The target was a GntR family transcriptional regulator.

Target sequence: MPGSTQFLDTSALPVVRMPAMPSSAAQIEQWLADMETLMQAGQVFVLLYERLPEPGERGDPDGRKKTVLWLKAHREAFGAHCRGMVLLCGDANALPHVQAMLEPLEKAYRVPVRVACSAEQARSCALQLVGAS

Starting minibinder sequence: MSEEEVKKEIIKFLFKEADKGDDSGFVPFFLEKFLMEGPEALLKDLEDFYNAIKDDDPEIGKDVKEIIKFVKKMLKKL

Computed backbone of the complex, before any changes:
Amino acid sequence: MPGSTQFLDTSALPVVRMPAMPSSAAQIEQWLADMETLMQAGQVFVLLYERLPEPGERGDPDGRKKTVLWLKAHREAFGAHCRGMVLLCGDANALPHVQAMLEPLEKAYRVPVRVACSAEQARSCALQLVGAS
Amino acid sequence: MSEEEVKKEIIKFLFKEADKGDDSGFVPFFLEKFLMEGPEALLKDLEDFYNAIKDDDPEIGKDVKEIIKFVKKMLKKL
């Protein structure tokens, strides 16, 4: 089992929290390695994104490449272990933008993606996704 | 074309590309940038991504280059 980080907190399995988003290539590489460790252990999980990107935040292009290539290489294993993603959106002004991203994210990751407007709702959504498998 | 019409065309194009069912899945990652920051920021991100990936996965690179070409075409219609 990987250790808990602010990018992948495994202290409350099967709900895996992401208090912050990895942005540098090194952070993304470790985040992907930690997910790989969960999958290799046979762990079923749901990802809970607690902080969404803000305008002007610019990702590392090498990190984006690593994510795209990793997902292409791990498509089946990711789909077998990840039961979905929950996006915590505490800002009502951001909600329409986040809702517009649900379908694209489902296409990219090929798992269910939900939005929640509170931490309580987010945990309830995550448990439903785990149970629906 | 108006700014709003150009944005709608770029959105339609990105969703259409995401729906093609190719195994890359990279297009949706750029839609977020576009929705948050607009087409010029999207273009910069696409160009950076192209340069990062073109030698490691030339097929993805080719697809990214076609998207860059479309976005540039739409921006000229403003």
């Amino acid at each position: 089992m990987p250790g808990s980080t602010q990018f992948l907190d495994t202290s409350a399995l099967p709900v895996v929290r992401m208090p912050a988003m990895p942005s540098s290539a090194a952070q993304i590489e470790q985040w992907l390695a930690d997910m790989e460790t969960l999958m290799q252990a046979g762990q079923v999980f749901v990802l809970l994104y607690e902080r969404l990107p803000e305008p002007g935040e610019r990702g590392d292009p090498d990190g984006r490449k690593k994510t795209v290539l990793w997902l292409k290489a791990h498509r089946e294993a990711f789909g077998a272990h990840c039961r979905g993603m929950v996006l915590l959106c505490g800002d009502a002004n951001a909600l329409p933008h986040v809702q517009a991203m649900l379908e694209p994210l489902e296409k990219a990751y090929r798992v269910p993606v939900r939005v929640a407007c509170s931490a309580e709702q987010a945990r309830s959504c995550a448990l439903q996704l785990v149970g629906a498998s | 074309m108006s700014e709003e019409e150009v944005k709608k065309e770029i959105i339609k194009f990105l969703f259409k590309e995401a729906d093609k069912g190719d195994d890359s899945g990279f297009v949706p990652f750029f839609l977020e940038k576009f929705l948050m920051e607009g087409p010029e920021a999207l273009l910069k991100d696409l160009e950076d991504f192209y340069n990062a990936i073109k030698d490691d996965d030339p097929e993805i690179g080719k697809d990214v280059k076609e998207i860059i070409k479309f976005v540039k075409k739409m921006l000229k219609k403003l």

Every structure and binding effect I describe was predicted by computer, not measured.

## Variant 1

The binder first received L31K+K44L+F49L. Its Leu31 had rested on target Pro104, Lys44 on target Arg58, and Phe49 across target Arg64, Lys65 and Val68. What was modeled here was this triple mutation, and it appeared to impair binding severely.

Lys31 formed a salt bridge with target Glu103, and Leu44 a backbone hydrogen bond with target Arg58, but Leu49 hardly reached the target. I suspect leucine was too small to replace the ring, although no mutation was tested alone.

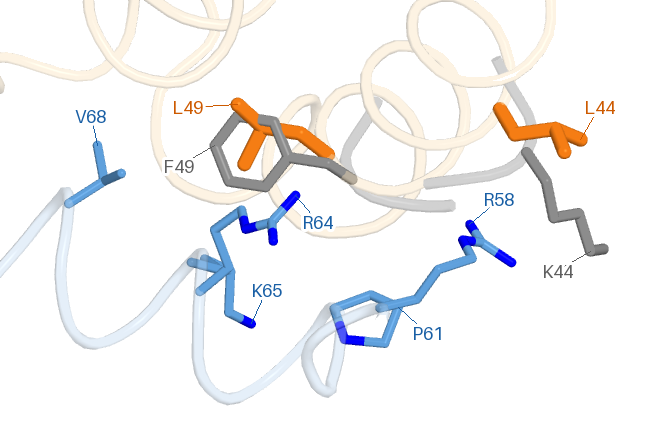
F49L and K44L near target Arg58, Arg64, Lys65 and Val68, with old side chains gray, new ones orange and target residues blue. Only one of the repeated predictions is pictured each time, with dashes for its possible hydrogen bonds; the discussion ignores those that don't recur across predictions.

## Variant 2

The starting design remained the parent sequence for F30Q+M36W. Binder Phe30 had only grazed target Arg64, while Met36 lay against target Pro55. The pair appeared to have no real effect on predicted binding and was not kept.

Trp36 spread over target Glu54, Pro55 and Met101, and Gln30 stayed marginal. Covering more surface was apparently not enough.

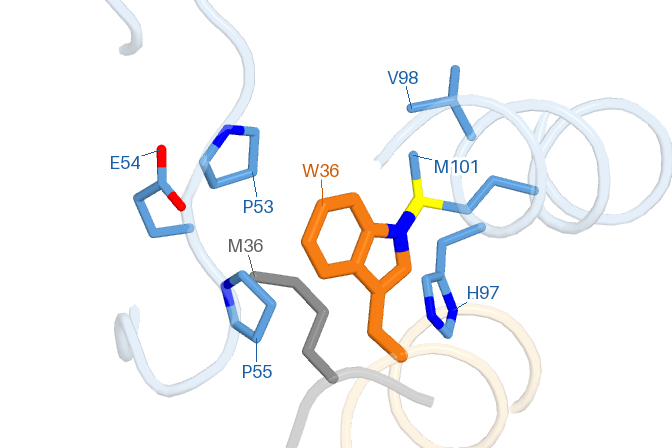
M36W beside target Glu54, Pro55 and Met101.

## Variant 3

D48F+D56E changed the binder's third helix, where Asp48 had paired with target Arg58 and touched target Pro61, and Asp56 had paired with target Lys65. My read on the prediction: probably a loss in affinity.

Glu56 preserved its salt bridge, whereas Phe48 kept only the proline contact. Losing the charge pair with the arginine was the likelier cost.

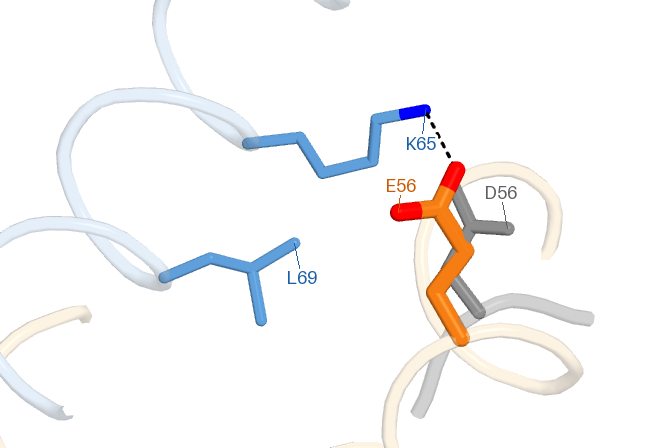
D56E beside target Lys65 and Leu69.

## Variant 4

Next came A18S+E32D+L35E. Binder Ala18 had brushed target Lys107, and Glu32 and Leu35 had both leaned on target Met101. With these mutations, the binder's predicted hold on the target was essentially unchanged, and the parent sequence stayed.

Asp32 scarcely reached the methionine, and Glu35 found no steady partner, which suggested that the original contacts had contributed little.

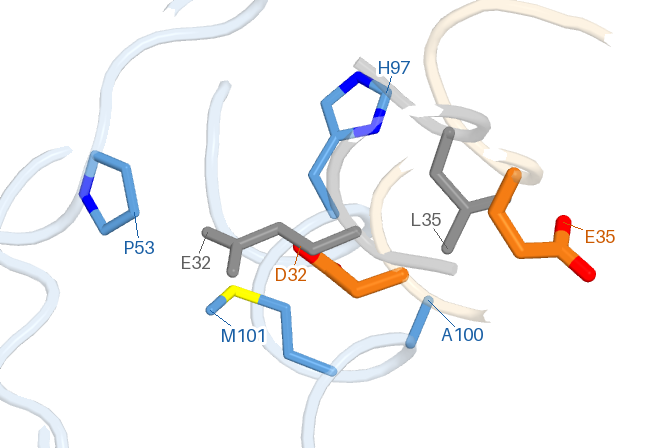
E32D and L35E near target His97, Ala100 and Met101.

## Variant 5

A18Q+F30W+L35F enlarged three binder residues: Ala18 and Phe30, which had skimmed target Lys107 and Arg64 respectively, and Leu35, which had sat on target Met101. The modeled variant bound less tightly than the parent sequence.

Gln18 hydrogen-bonded to the backbone of target Pro104, and Phe35 added target His97, but Trp30 had no stable contact. Next door, binder Phe29 came away from target Val68, Ala108 and Tyr109, so the added bulk may have unsettled the second helix.

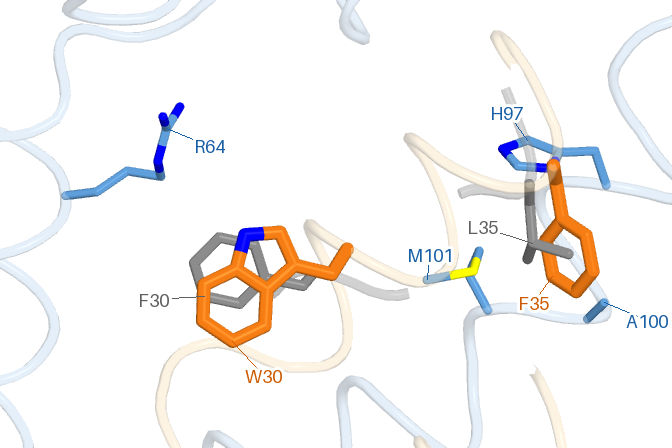
L35F and F30W with target Arg64, His97 and Met101.

## Variant 6

P28A+F29E altered neighbors in the binder's second helix. Pro28 had touched target Pro104 and Ala108, and Phe29 had lain among target Arg64, Val68, Ala108 and Tyr109. Consider this pair, which tended to improve predicted binding and became the parent sequence.

Glu29 formed a salt bridge with target Arg64, while Ala28 met target Pro104 and Lys107. An acid plausibly suited the arginine better than a ring did, and alanine may have favored the helix, but I could not separate the two effects.

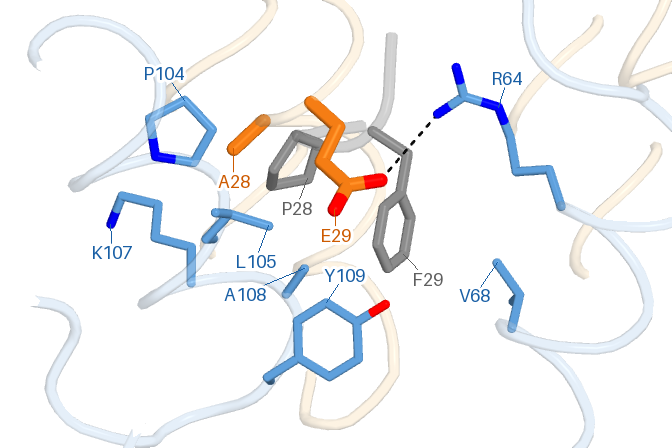
F29E and P28A among target Arg64, Pro104, Lys107 and Ala108.

## Variant 7

On that background came F30G+D57Y. Binder Phe30 now rested on target Arg64, and Asp57, in a loop, touched target Leu69 and paired with target Lys72. These mutations appeared to impair predicted binding greatly.

The binder could not be placed reliably, leaving no new contacts to interpret. On general grounds, glycine could have destabilized the helix, and tyrosine lacked the charge for a salt bridge.

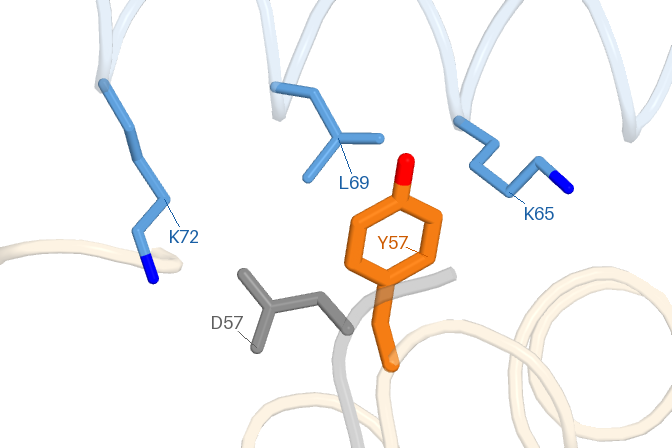
D57Y with target Lys65, Leu69 and Lys72.

## Variant 8

F49Y+I53V returned to the third helix, where binder Phe49 had covered target Arg64, Lys65 and Val68, and Ile53 had met target Lys65 and Leu69. My read on this model: probably a large loss in affinity.

Tyr49 lost target Val68, and Val53 lost target Leu69. Both mutations looked conservative, yet each gave up a hydrophobic partner, which likely mattered.

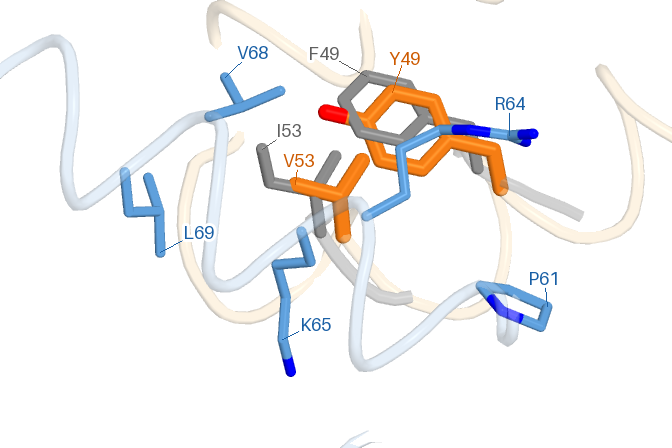
F49Y and I53V facing target Arg64, Lys65, Val68 and Leu69.

## Variant 9

Before F15L+D23Q+D57L, binder Phe15 had touched target Glu103 and Lys107, while Asp23 and Asp57 had formed salt bridges with target Arg75 and Lys72 respectively. With these mutations, the computed hold on the target loosened sharply.

Leu15 and Leu57 both found packing partners, but Gln23 made only faint contact. Both salt bridges disappeared, as did one between binder Asp19 and target Lys107. This basic surface seemed to need its acidic partners.

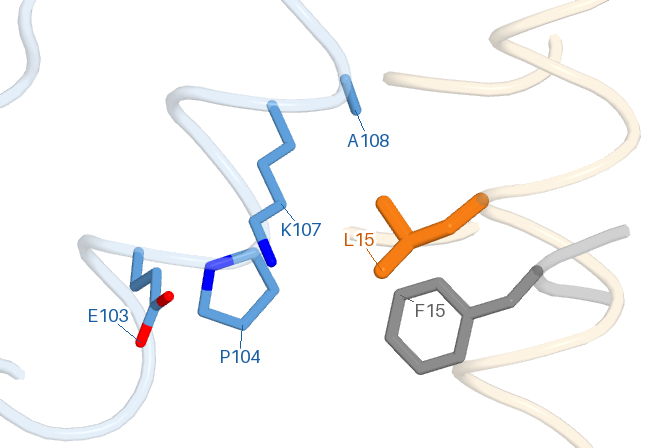
F15L near target Glu103, Pro104, Lys107 and Ala108.

## Variant 10

E32K+I53M replaced binder Glu32, which had leaned on target Met101, and Ile53, which had touched target Lys65 and Leu69. The resulting complex was predicted to be less tight than that of the parent sequence.

Lys32 stayed on the methionine, and Met53 even added target Val68, so the contacts did not explain the loss. The charge reversal or the greater flexibility of Met53 might have been responsible.

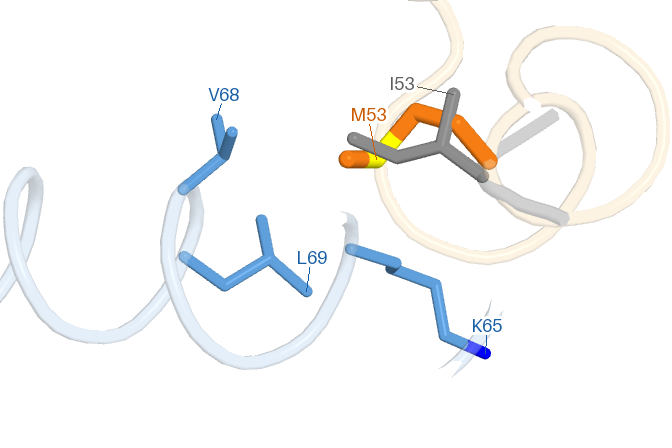
I53M against target Lys65, Val68 and Leu69.

## Variant 11

Then came D22W+I60Q. Binder Asp22, in a loop, had made backbone hydrogen bonds with target Arg75 and Arg110, while Ile60, in the fourth helix, had hardly met target Val68 and Leu69. Consider this combination, which tended to worsen modeled binding greatly.

Trp22 lost those bonds and merely grazed the target, and Gln60 remained peripheral. Tryptophan may have suited this basic patch poorly, or glutamine may have disturbed the binder's own packing.

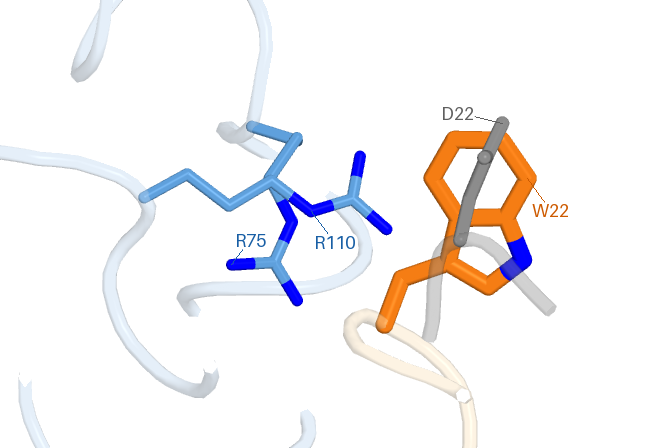
D22W near target Arg75 and Arg110.

## Variant 12

D22E+A28D+D48E changed the same loop aspartate, along with binder Ala28, on target Pro104 and Lys107, and Asp48, paired with target Arg58. What was modeled this time was a trio of acidic replacements, and it appeared to weaken binding substantially.

Glu22 gained a salt bridge with target Arg75, but Glu48 lost its own, and Asp28 put a charge against the target's nonpolar Pro104 and Ala108. I inferred that an acid's reach and placement mattered as well as its charge.

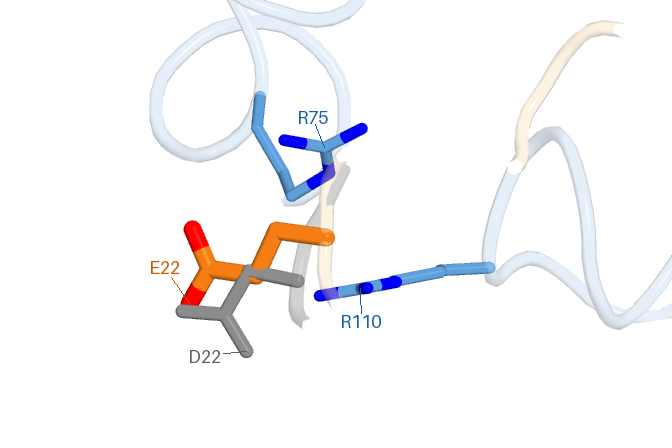
D22E beside target Arg75 and Arg110.

## Variant 13

G25L+E32Y+E37D ran along the second helix. Binder Gly25 had scarcely touched target Lys107 and Ala108, Glu32 had rested on target Met101, and Glu37 had hydrogen-bonded to the backbone of target Gly56. The set appeared to improve predicted binding and was carried into the parent sequence.

Leu25 nestled among target Val68, Leu71, Lys72 and Arg75. Tyr32 lay against target Pro53, His97, Val98 and Met101 and hydrogen-bonded to that proline's backbone. Asp37 retained the bond to the glycine and touched target Pro55. Filling two underused, partly hydrophobic sites probably helped, though no single mutation could claim the credit.

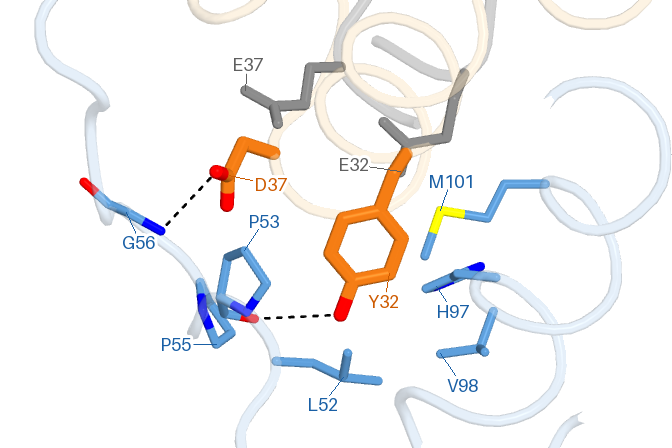
E32Y and E37D among target Pro53, Pro55, Gly56, His97 and Met101.

## Variant 14

The updated binder received E29Q+F49Y+I53R. Its Glu29 had paired with target Arg64, Phe49 had covered target Arg64, Lys65 and Val68, and Ile53 had touched target Lys65. My read on the computation: probably a steep drop in affinity.

Gln29 reduced the salt bridge to a hydrogen bond, Tyr49 again missed target Val68, and Arg53 set a positive charge beside target Lys65. Any of these could have hurt.

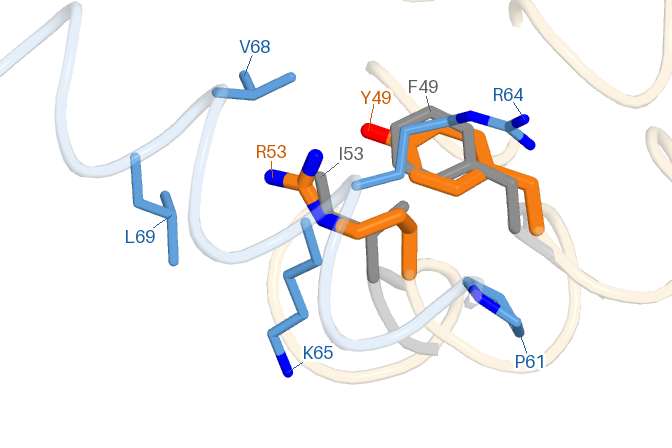
F49Y and I53R facing target Pro61, Arg64, Lys65 and Val68.

## Variant 15

Before F15Y+S24A+F26W, binder Phe15 had sat on target Pro104, Ser24 had hydrogen-bonded to target Arg75 and touched target Lys107, and Phe26 had brushed target Val68. With these mutations, the predicted hold stayed about the same, so they were set aside.

Tyr15 bonded to the backbone of target Ala100, Trp26 settled on target Val68, and Ala24 traded its hydrogen bond for contact with target Ala108. Small gains and losses may have canceled.

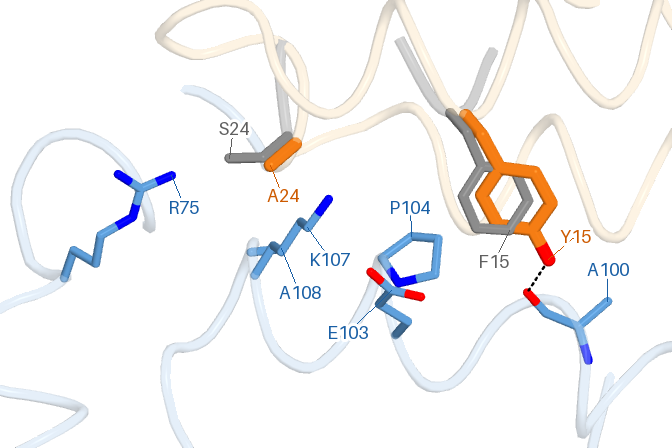
S24A and F15Y near target Arg75, Ala100, Pro104 and Ala108.

## Variant 16

F15Y+S24A+M36Q repeated two of those mutations and replaced binder Met36, which had touched target Pro55 and His97. In the model, this variant bound about as tightly as the parent sequence, which was retained.

Tyr15 and Ala24 behaved as before, and Gln36 exchanged packing for a hydrogen bond with target His97. Having also accommodated tryptophan, position 36 seemed permissive.

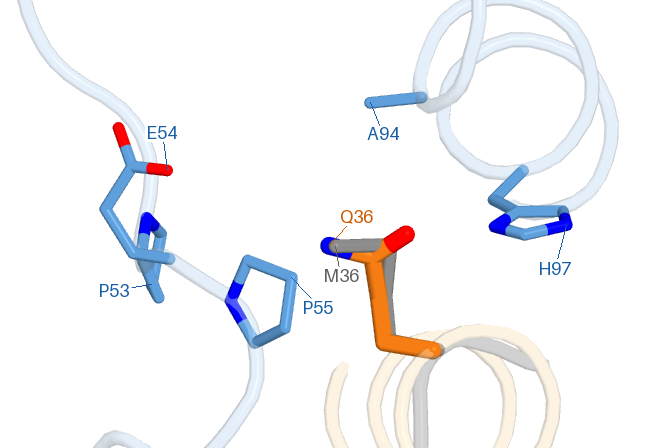
M36Q beside target Pro55 and His97.

## Variant 17

F26R+E29Y+I53V replaced binder Phe26, lightly touching target Val68, Glu29, paired with target Arg64, and Ile53, resting on target Lys65. Consider this trio, which tended to make predicted binding much worse.

Arg26 and Val53 kept similar contacts, while Tyr29 hydrogen-bonded to target Arg64 without matching its charge. Binder Asp22 also lost a salt bridge with target Lys72, and Ser24 its bond to target Arg75. Weaker charge complementarity was a plausible cause.

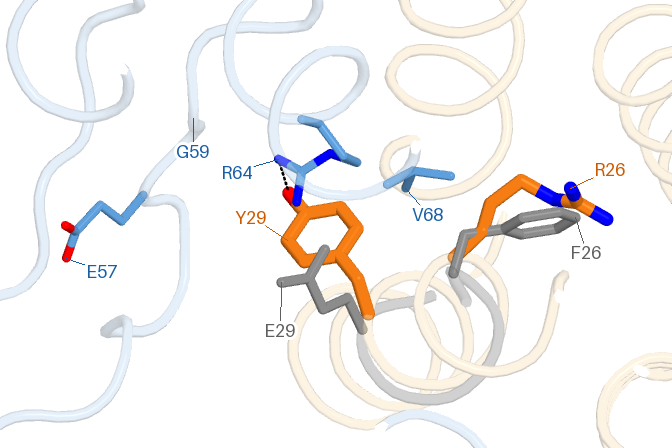
E29Y and F26R near target Arg64 and Val68.

## Variant 18

Before L25F+F30L+F49A, binder Leu25 had sat among target Val68, Leu71, Lys72 and Arg75, Phe30 on target Arg64, and Phe49 across target Arg64, Lys65 and Val68. What was modeled was a reshuffling of hydrophobic bulk, and it appeared to damage binding badly.

Phe25 shifted toward target Thr67, Ala108 and Tyr109, Leu30 made no lasting contact, and Ala49 almost lost touch. Removing the ring at position 49 was again a suspect, though the other mutations may have contributed.

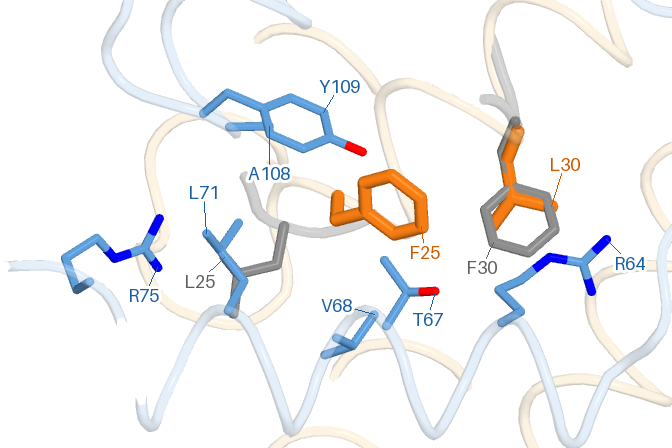
L25F and F30L with target Arg64, Thr67, Val68, Ala108 and Tyr109.

## What the predictions favored

The best design was variant 13, carrying G25L+P28A+F29E+E32Y+E37D. It was predicted to bind far better than the starting design, with a confidently modeled interface.

Final sequence: MSEEEVKKEIIKFLFKEADKGDDSLFVAEFLYKFLMDGPEALLKDLEDFYNAIKDDDPEIGKDVKEIIKFVKKMLKKL

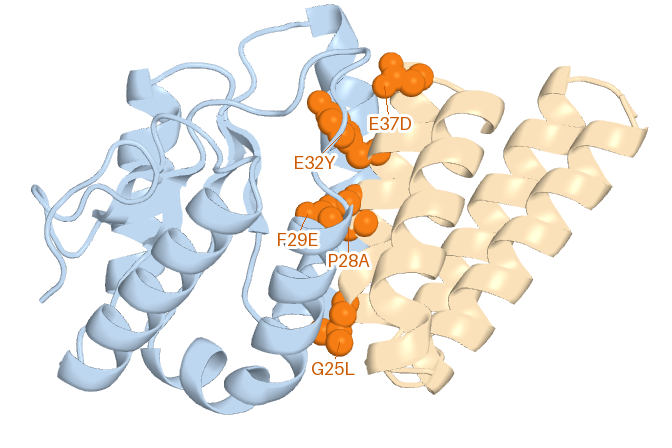
The whole final complex, with the target pale blue, the binder pale orange and side chains that differ from the start as orange spheres.

The binder's second and third helices carried most of the interface. There the predictions favored well-fitted hydrophobic side chains: leucine at 25 against target Val68 and Leu71, a small alanine at 28 on target Pro104, and tyrosine at 32 between target Pro53 and Met101. They also favored keeping binder Phe49 and Ile53 against the target helix bearing Lys65. Every variant that changed either fared worse, although always alongside other mutations.

Around that packing, the predictions favored acids facing the target's basic residues. Binder Glu29 paired with target Arg64, and binder Asp19, Asp22, Asp48, Asp56 and Asp57 paired with target Lys107, Lys72, Arg58, Lys65 and Lys72 respectively. Binder position 36 looked the most forgiving.

The predictions argued against neutralizing the acids at 22, 29, 48 and 57, placing a charge at 28, or assuming that a similar side chain could stand in at 49 or 53. Extra contacts alone were no guarantee of progress: in these models, the target wanted snug hydrophobic packing bordered by well-placed negative charges.